Biochemist: How does a binder cover exposed hydrophobic side chains while satisfying the charged and polar groups around them? That is the problem at this helical site on a four helix bundle protein from the Parcubacteria group.

The target is: MNQFSKHVQKSYDLEERTAKFAERLMGLVKDVEHNDVNYIISKQLLRSGISMGANYCEANAASLGRDFRNKIYLCKKETNETKFHLRMIAKDSPALEDQLRVLWQEAHELPLIFQKIATTIDAKKQKSSVGD

The starting minibinder, of 66 residues, is: MNDEAKKILKQAREAAADFKAARKAGDKKKILKSYNKIGEKMSELLDASDDPDEAFRIAEELQEKL

This is the structural model for those sequences.
């Protein structure tokens, strides 16, 4: 199995993975107890989680390295924000612990993956922007 | 960590304290304002840092302490 085929399959799997994550977030929000704090957090959770998936789809469609890297960085920021919102919901929603654990695990892993991709791209660009 | 990033991190920690206080008070406007500010400052920290891996690690630590 060659490196190119493996890379393409991995990229496609991540697109599906982020779509599934957004679907699970929508399901979670329906189950969260309605109160003032959870309303605010849930609104921001959905915004960031959906935006993360959209940004990855755009990155995956990008043909230029800089545009791809910029979109991956946005994915990383949005996923980190989504992780923040999930942690805050978890503090107030013990009845949803199992569902939150699955989502939190994904929200923990996704920004690590995006960070790794971004770091790899920055290393290949060398330190052309560091010296300035 | 550079001086800009240190300033942003201090602001993020202040916003976190404001959020905790607003939750105790039940002040909906202050809850929303401080919650959004935490997110904004964490995003700014990621942009300002010279070391992205360090910035994400620090942002995660801030999140865990809330």
């Amino acid at each position: 199995m060659n490196q190119f085929s493996k890379h393409v399959q991995k990229s496609y799997d991540l697109e599906e993975r982020t779509a599934k994550f957004a679907e699970r977030l929508m399901g979670l929000v329906k189950d969260v107890e309605h109160n003032d704090v959870n309303y605010i957090i849930s609104k921001q959770l959905l915004r960031s989680g959906i935006s993360m998936g959209a940004n990855y789809c755009e990155a995956n469609a990008a043909s230029l390295g800089r545009d791809f890297r910029n979109k991956i960085y946005l994915c990383k920021k949005e996923t980190n924000e989504t992780k923040f919102h999930l942690r805050m919901i978890a503090k107030d929603s013990p009845a949803l612990e199992d569902q939150l654990r699955v989502l939190w695990q994904e929200a923990h892993e996704l920004p690590l993956i995006f960070q790794k991709i971004a770091t790899t791209i920055d290393a290949k660009k060398q330190k052309s922007s560091v010296g300035d | 960590m550079n001086d800009e990033a240190k300033k942003i991190l201090k602001q993020a920690r202040e916003a976190a304290a404001d959020f905790k206080a607003a939750r105790k008070a039940g002040d909906k406007k202050k809850i929303l304002k401080s919650y959004n500010k935490i997110g904004e400052k964490m995003s700014e920290l990621l942009d300002a840092s010279d070391d992205p891996d360090e910035a994400f690690r620090i942002a995660e630590e801030l999140q865990e302490k809330l």

Structural biologist: Binder Tyr35, Ile38, Met42 and Leu66 gather around target Phe84, with salt bridges farther out. All structures and effects here come from a structure prediction model, and real binding may differ. Each step is compared with the parent, the best design so far.

Biochemist: What do Tyr35→Lys in binder helix 2 and Glu64→Asp in helix 3 do?

Structural biologist: They make binding less likely, by the model. Tyr35 lies against target Ile41, Phe84, His85 and Met88, and Glu64 against Arg87. The variant cannot be placed reliably. Lysine plausibly suits that hydrophobic patch poorly, but neither substitution is isolated.

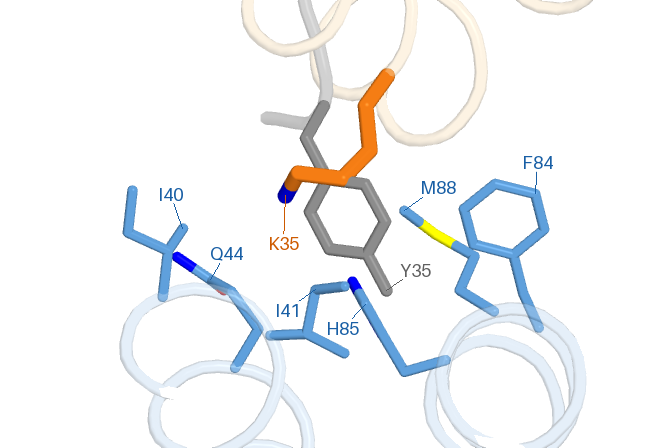
Tyr35→Lys near target Ile41, Phe84, His85 and Met88, with the old side chain gray, the new orange and target residues blue. The close-ups each come from a single predicted structure, whose polar contacts are dashed; some don't hold up in repeat predictions, and the text doesn't count them.

Biochemist: And Asp53→Asn, in helix 3?

Structural biologist: Predicted binding is less likely. Asp53 has no steady target partner, and the variant's placement is uncertain, so contacts don't explain this.

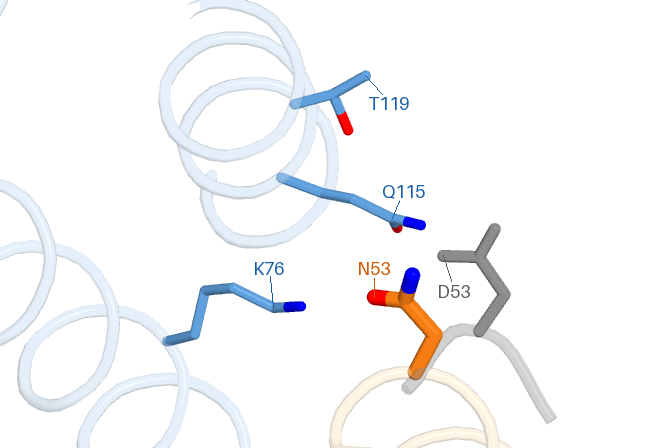
Asp53→Asn near target Lys76, Gln115 and Thr119.

Biochemist: What about Leu32→Phe, Phe56→Tyr and Gln63→Val?

Structural biologist: That design is less likely to bind, by the model. In the parent, Leu32 touches target Ile40, Phe56 touches Lys76 and Asn80, and Gln63 hydrogen-bonds to Asn80. Valine's side chain cannot form that bond, but without a dependable complex the cause stays open.

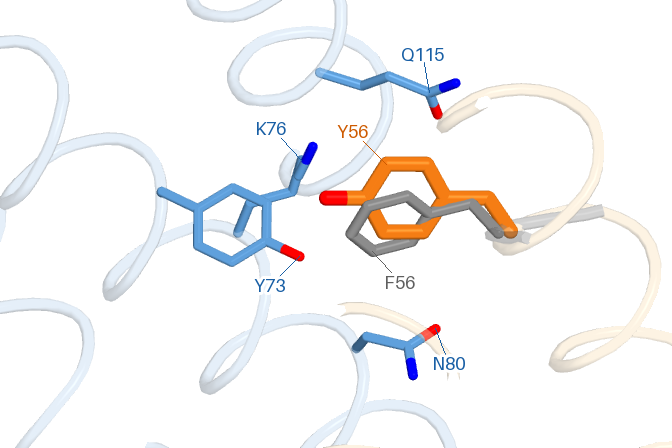
Phe56→Tyr overlaid on the parent's pose, near target Tyr73, Lys76 and Asn80.

Biochemist: Glu64→Met alone?

Structural biologist: The predicted chance of binding is about the same, so the parent stays. Methionine only grazes target Arg87, suggesting that glutamate's closer contact contributes little.

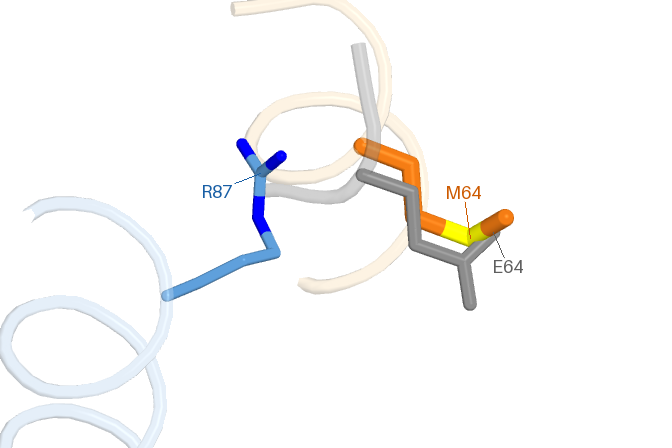
Glu64→Met beside target Arg87.

Biochemist: Leu46→Tyr in helix 2, with Gln63→Ile in helix 3?

Structural biologist: Binding is about as likely, by the model, and neither is kept. Isoleucine retains packing on target Phe84 but gives up hydrogen bonding to Asn80, which the new tyrosine takes up. Packing grows elsewhere while salt bridges disappear, so gains and losses may cancel.

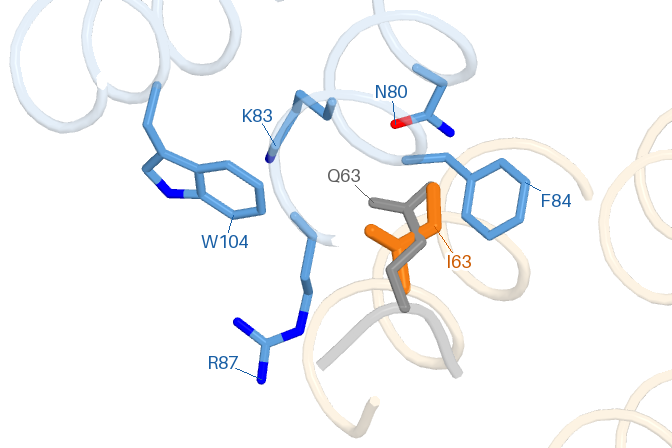
Gln63→Ile near target Asn80, Phe84 and Arg87.

Biochemist: Ser49→His in a loop, with Ala59→Ser in helix 3?

Structural biologist: The model finds this far more likely to bind, and it becomes the parent. Alanine scarcely reaches target Asn80, whereas serine's hydroxyl hydrogen-bonds to it. Binder Leu32 and Pro52 also gain contact with target Val37 and Tyr73, respectively. Position 49 has no steady partner before or after, so serine is the likelier cause, though it is never tested alone.

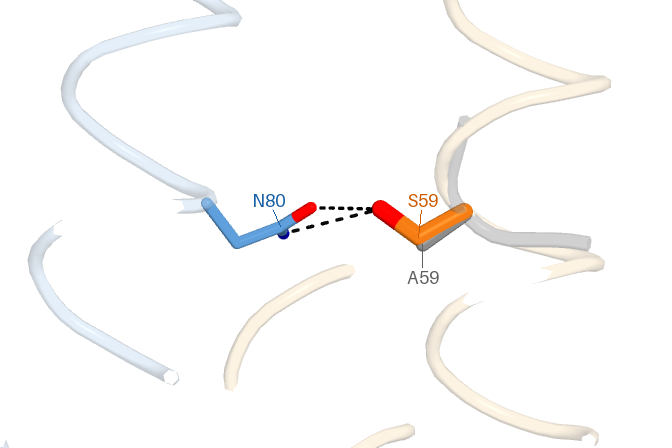
Ala59→Ser beside target Asn80.

Biochemist: Next door, Glu60→Asp?

Structural biologist: The modelled chance of binding falls. Glutamate forms salt bridges with target Lys83 and Arg87, while aspartate holds only Lys83, presumably because it is shorter.

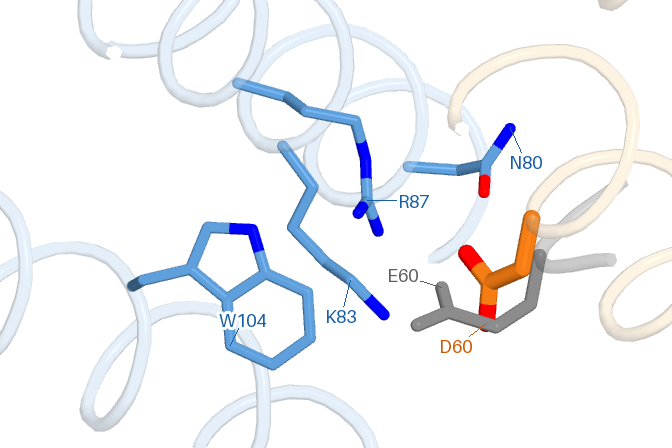
Glu60→Asp near target Lys83 and Arg87.

Biochemist: What does Arg23→His do in helix 1?

Structural biologist: It makes binding more likely, by the model, and is carried forward. A salt bridge to target Asp92 becomes a hydrogen bond, contact with target Lys91 persists, and binder Phe19 now meets that lysine too. A compact, mostly neutral ring may sit more comfortably beside its positive charge.

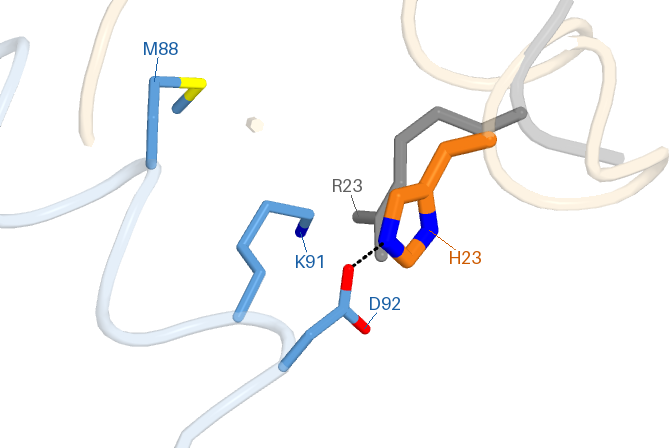
Arg23→His near target Met88, Lys91 and Asp92.

Biochemist: And His23→Tyr?

Structural biologist: Binding becomes far less likely in the prediction. Tyrosine keeps both of histidine's contacts, but binder Phe19 leaves target Lys91, and binder Gln63 loses a hydrogen bond to the backbone of target Phe84. The larger ring may shift how the binder sits.

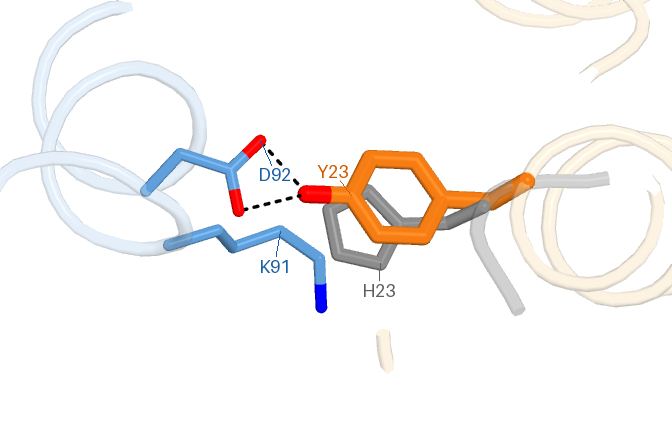
His23→Tyr beside target Lys91 and Asp92.

Biochemist: Ile31→Val and Ser43→Asp, both in helix 2?

Structural biologist: The model sees little change in the likelihood of binding, so neither is kept. Valine loses a marginal contact with target Val37, and aspartate replaces serine's hydrogen bond to target Lys77 with a salt bridge. Either polar partner seems acceptable there.

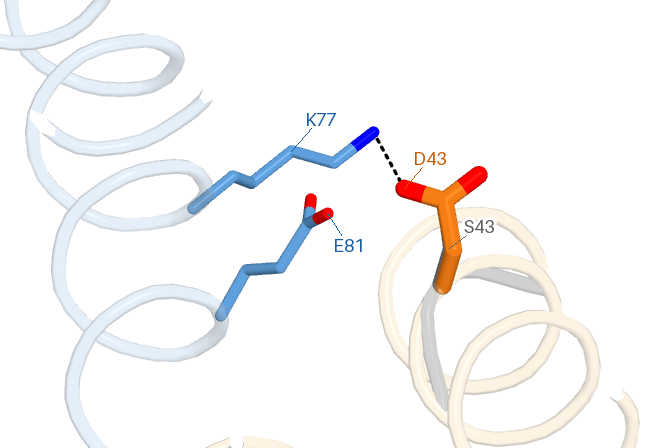
Ser43→Asp near target Lys77 and Glu81.

Biochemist: His23→Glu with Gln63→Leu?

Structural biologist: This is far less likely to bind, by the model. Glutamate pairs with target Lys91 but loses the bond to Asp92, which may repel it. Leucine still touches target Phe84 but lacks glutamine's hydrogen bonds to Asn80 and the Phe84 backbone. Either could be responsible.

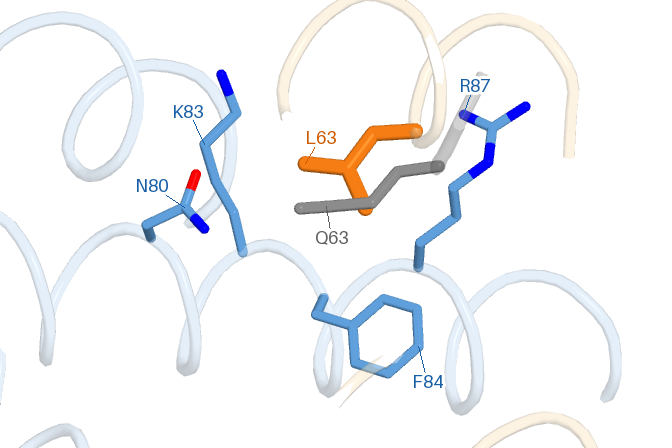
Gln63→Leu near target Asn80, Lys83, Phe84 and Arg87.

Biochemist: How about Leu46→Phe, Asp47→Glu and Asp53→Glu?

Structural biologist: Together they make predicted binding far less likely. Position 46 loses its backbone hydrogen bond to target Tyr73, position 47 keeps its salt bridge to Lys77, and position 53 stays peripheral. Each side chain grows, so crowding is possible, but none can be singled out.

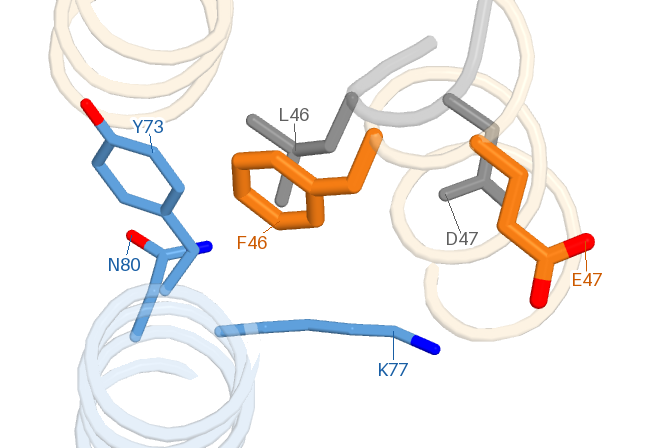
Leu46→Phe and Asp47→Glu near target Tyr73, Lys77 and Asn80.

Biochemist: Lys28→Tyr in helix 2, with Glu64→Asn?

Structural biologist: The computed chance of binding drops sharply. Tyrosine rests on target Val37 as lysine does, and asparagine gains a hydrogen bond to target Arg87. These contacts leave the drop unexplained.

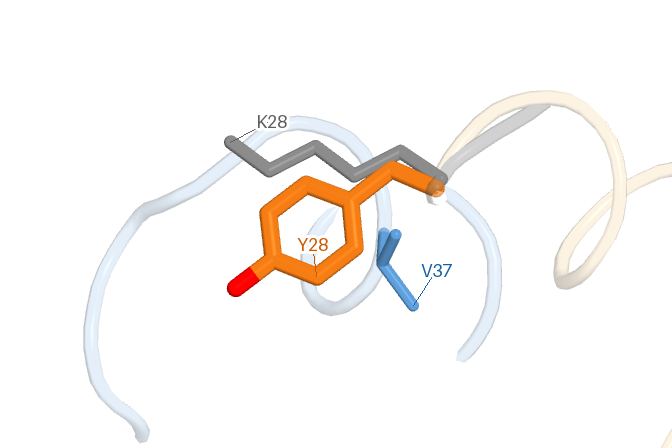
Lys28→Tyr beside target Val37.

Biochemist: What happens with His23→Lys?

Structural biologist: By the model, it is far less likely to bind. The hydrogen bond to target Asp92 goes, and a positive charge lands near target Lys91. Repulsion is a reasonable inference, consistent with histidine outperforming arginine.

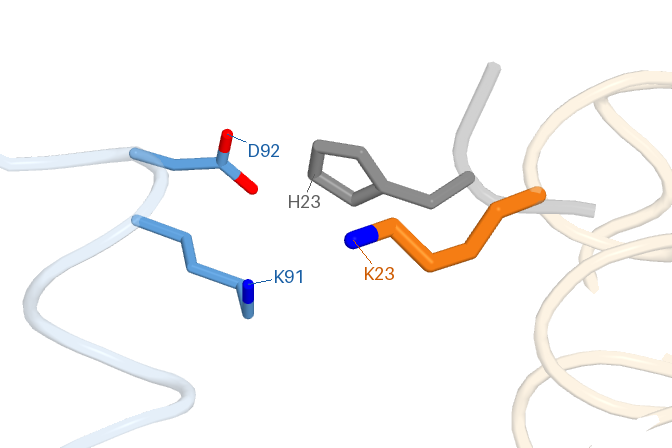
His23→Lys beside target Lys91 and Asp92.

Biochemist: Lys20→Leu, Glu44→Gln and Pro52→Lys, one in each helix?

Structural biologist: Binding is predicted to be more likely, and all three enter the parent. Positions 20 and 44 have no steady target contact either way, and lysine lies against target Tyr73 as proline does. Binder Asp47 gains hydrogen bonds to that tyrosine, so the benefit may be indirect.

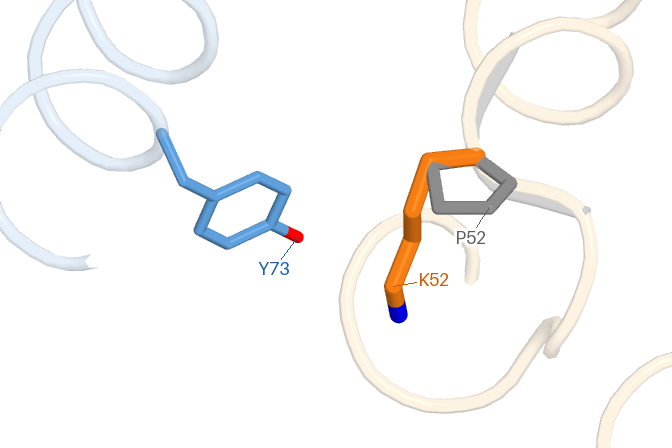
Pro52→Lys beside target Tyr73.

Biochemist: And Phe56→Tyr by itself, in helix 3?

Structural biologist: That lowers the modelled likelihood of binding. Phenylalanine nestles among target Tyr73, Lys76, Lys77 and Asn80, while tyrosine retains only Lys76 and Asn80. The added hydroxyl may displace the ring.

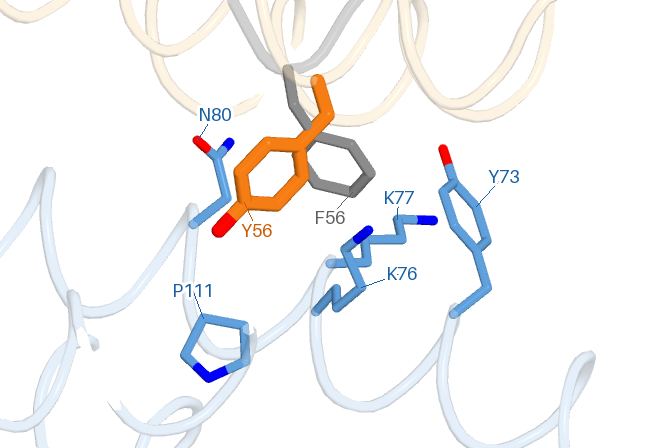
Phe56→Tyr near target Tyr73, Lys76, Lys77 and Asn80.

Biochemist: Leu32→Met with Glu60→Tyr?

Structural biologist: The model makes this far less likely to bind. Methionine keeps leucine's contacts with target Val37 and Ile40, and tyrosine leans on target Lys83, which glutamate only brushes in this parent. Removing negative charge near that lysine might matter, but the contacts offer no clear cause.

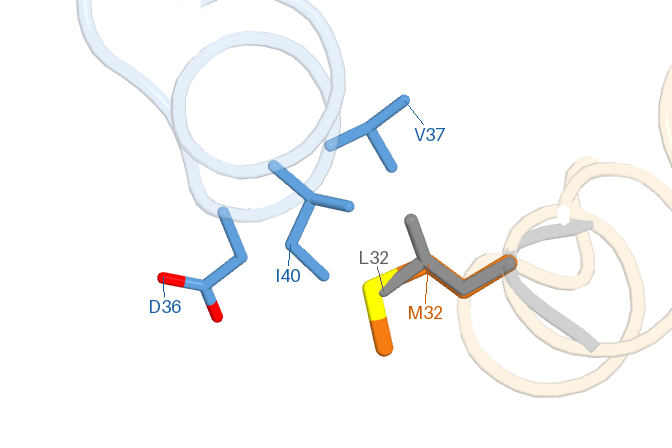
Leu32→Met near target Asp36, Val37 and Ile40.

Biochemist: What about Ser43→Tyr?

Structural biologist: Predicted binding is far less likely. Packing replaces the hydrogen bond to target Lys77, and binder Asp47 loses its bonds to target Tyr73. Since aspartate appears tolerated here, bulk is the probable difficulty.

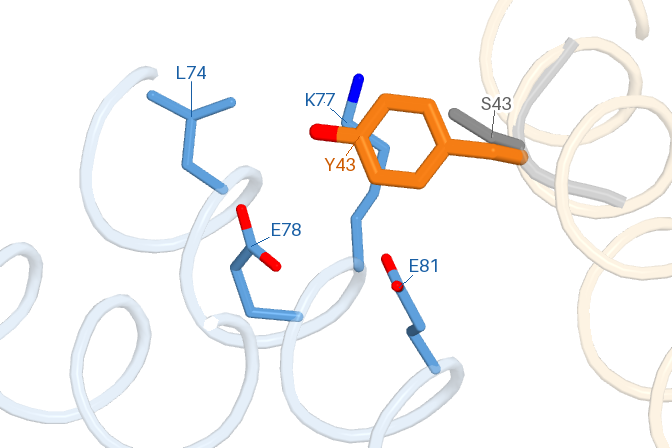
Ser43→Tyr near target Leu74, Lys77, Glu78 and Glu81.

Biochemist: And Phe19→Asn, in helix 1?

Structural biologist: It is about as likely to bind, by the model, and the parent stays. Contact with target Met88 and Lys91 becomes faint, and binder His23 loses its bond to target Asp92. Those contacts may be dispensable, or offset by a new hydrogen bond from binder Glu60 to target His108.

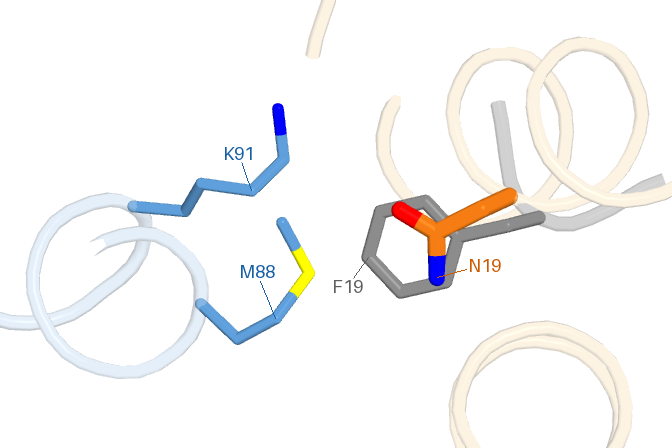
Phe19→Asn near target Met88 and Lys91.

Biochemist: Which design is best overall?

Structural biologist: The one carrying Lys20→Leu, Arg23→His, Glu44→Gln, Ser49→His, Pro52→Lys and Ala59→Ser. By the model, it is far more likely to bind than the start, and its interface is confidently predicted.

Its sequence is: MNDEAKKILKQAREAAADFLAAHKAGDKKKILKSYNKIGEKMSQLLDAHDDKDEAFRISEELQEKL

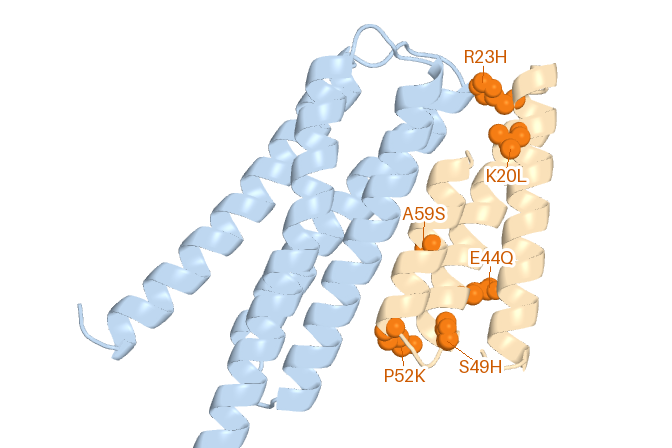
The final complex, with the target pale blue, the binder pale orange and side chains that differ from the start as orange spheres.

Biochemist: So what does this target want from a binder?

Structural biologist: The predictions favor a hydrophobic center, with binder Tyr35, Ile38, Met42 and Leu66 covering target Phe84, and Leu32 on target Val37 and Ile40, though none is tested alone. Beside it, they favor Phe56 against target Tyr73 and Lys77, with Ser59 and Gln63 hydrogen-bonding to target Asn80. Target Lys77 suits a small polar side chain at binder position 43 and a carboxylate at 47. Facing target Lys91 and Asp92, histidine is the best residue tried at 23.

They disfavor lysine or tyrosine at 23, tyrosine at 43 or 56, asparagine at 53, aspartate at 60 and, less certainly, a charge at 35.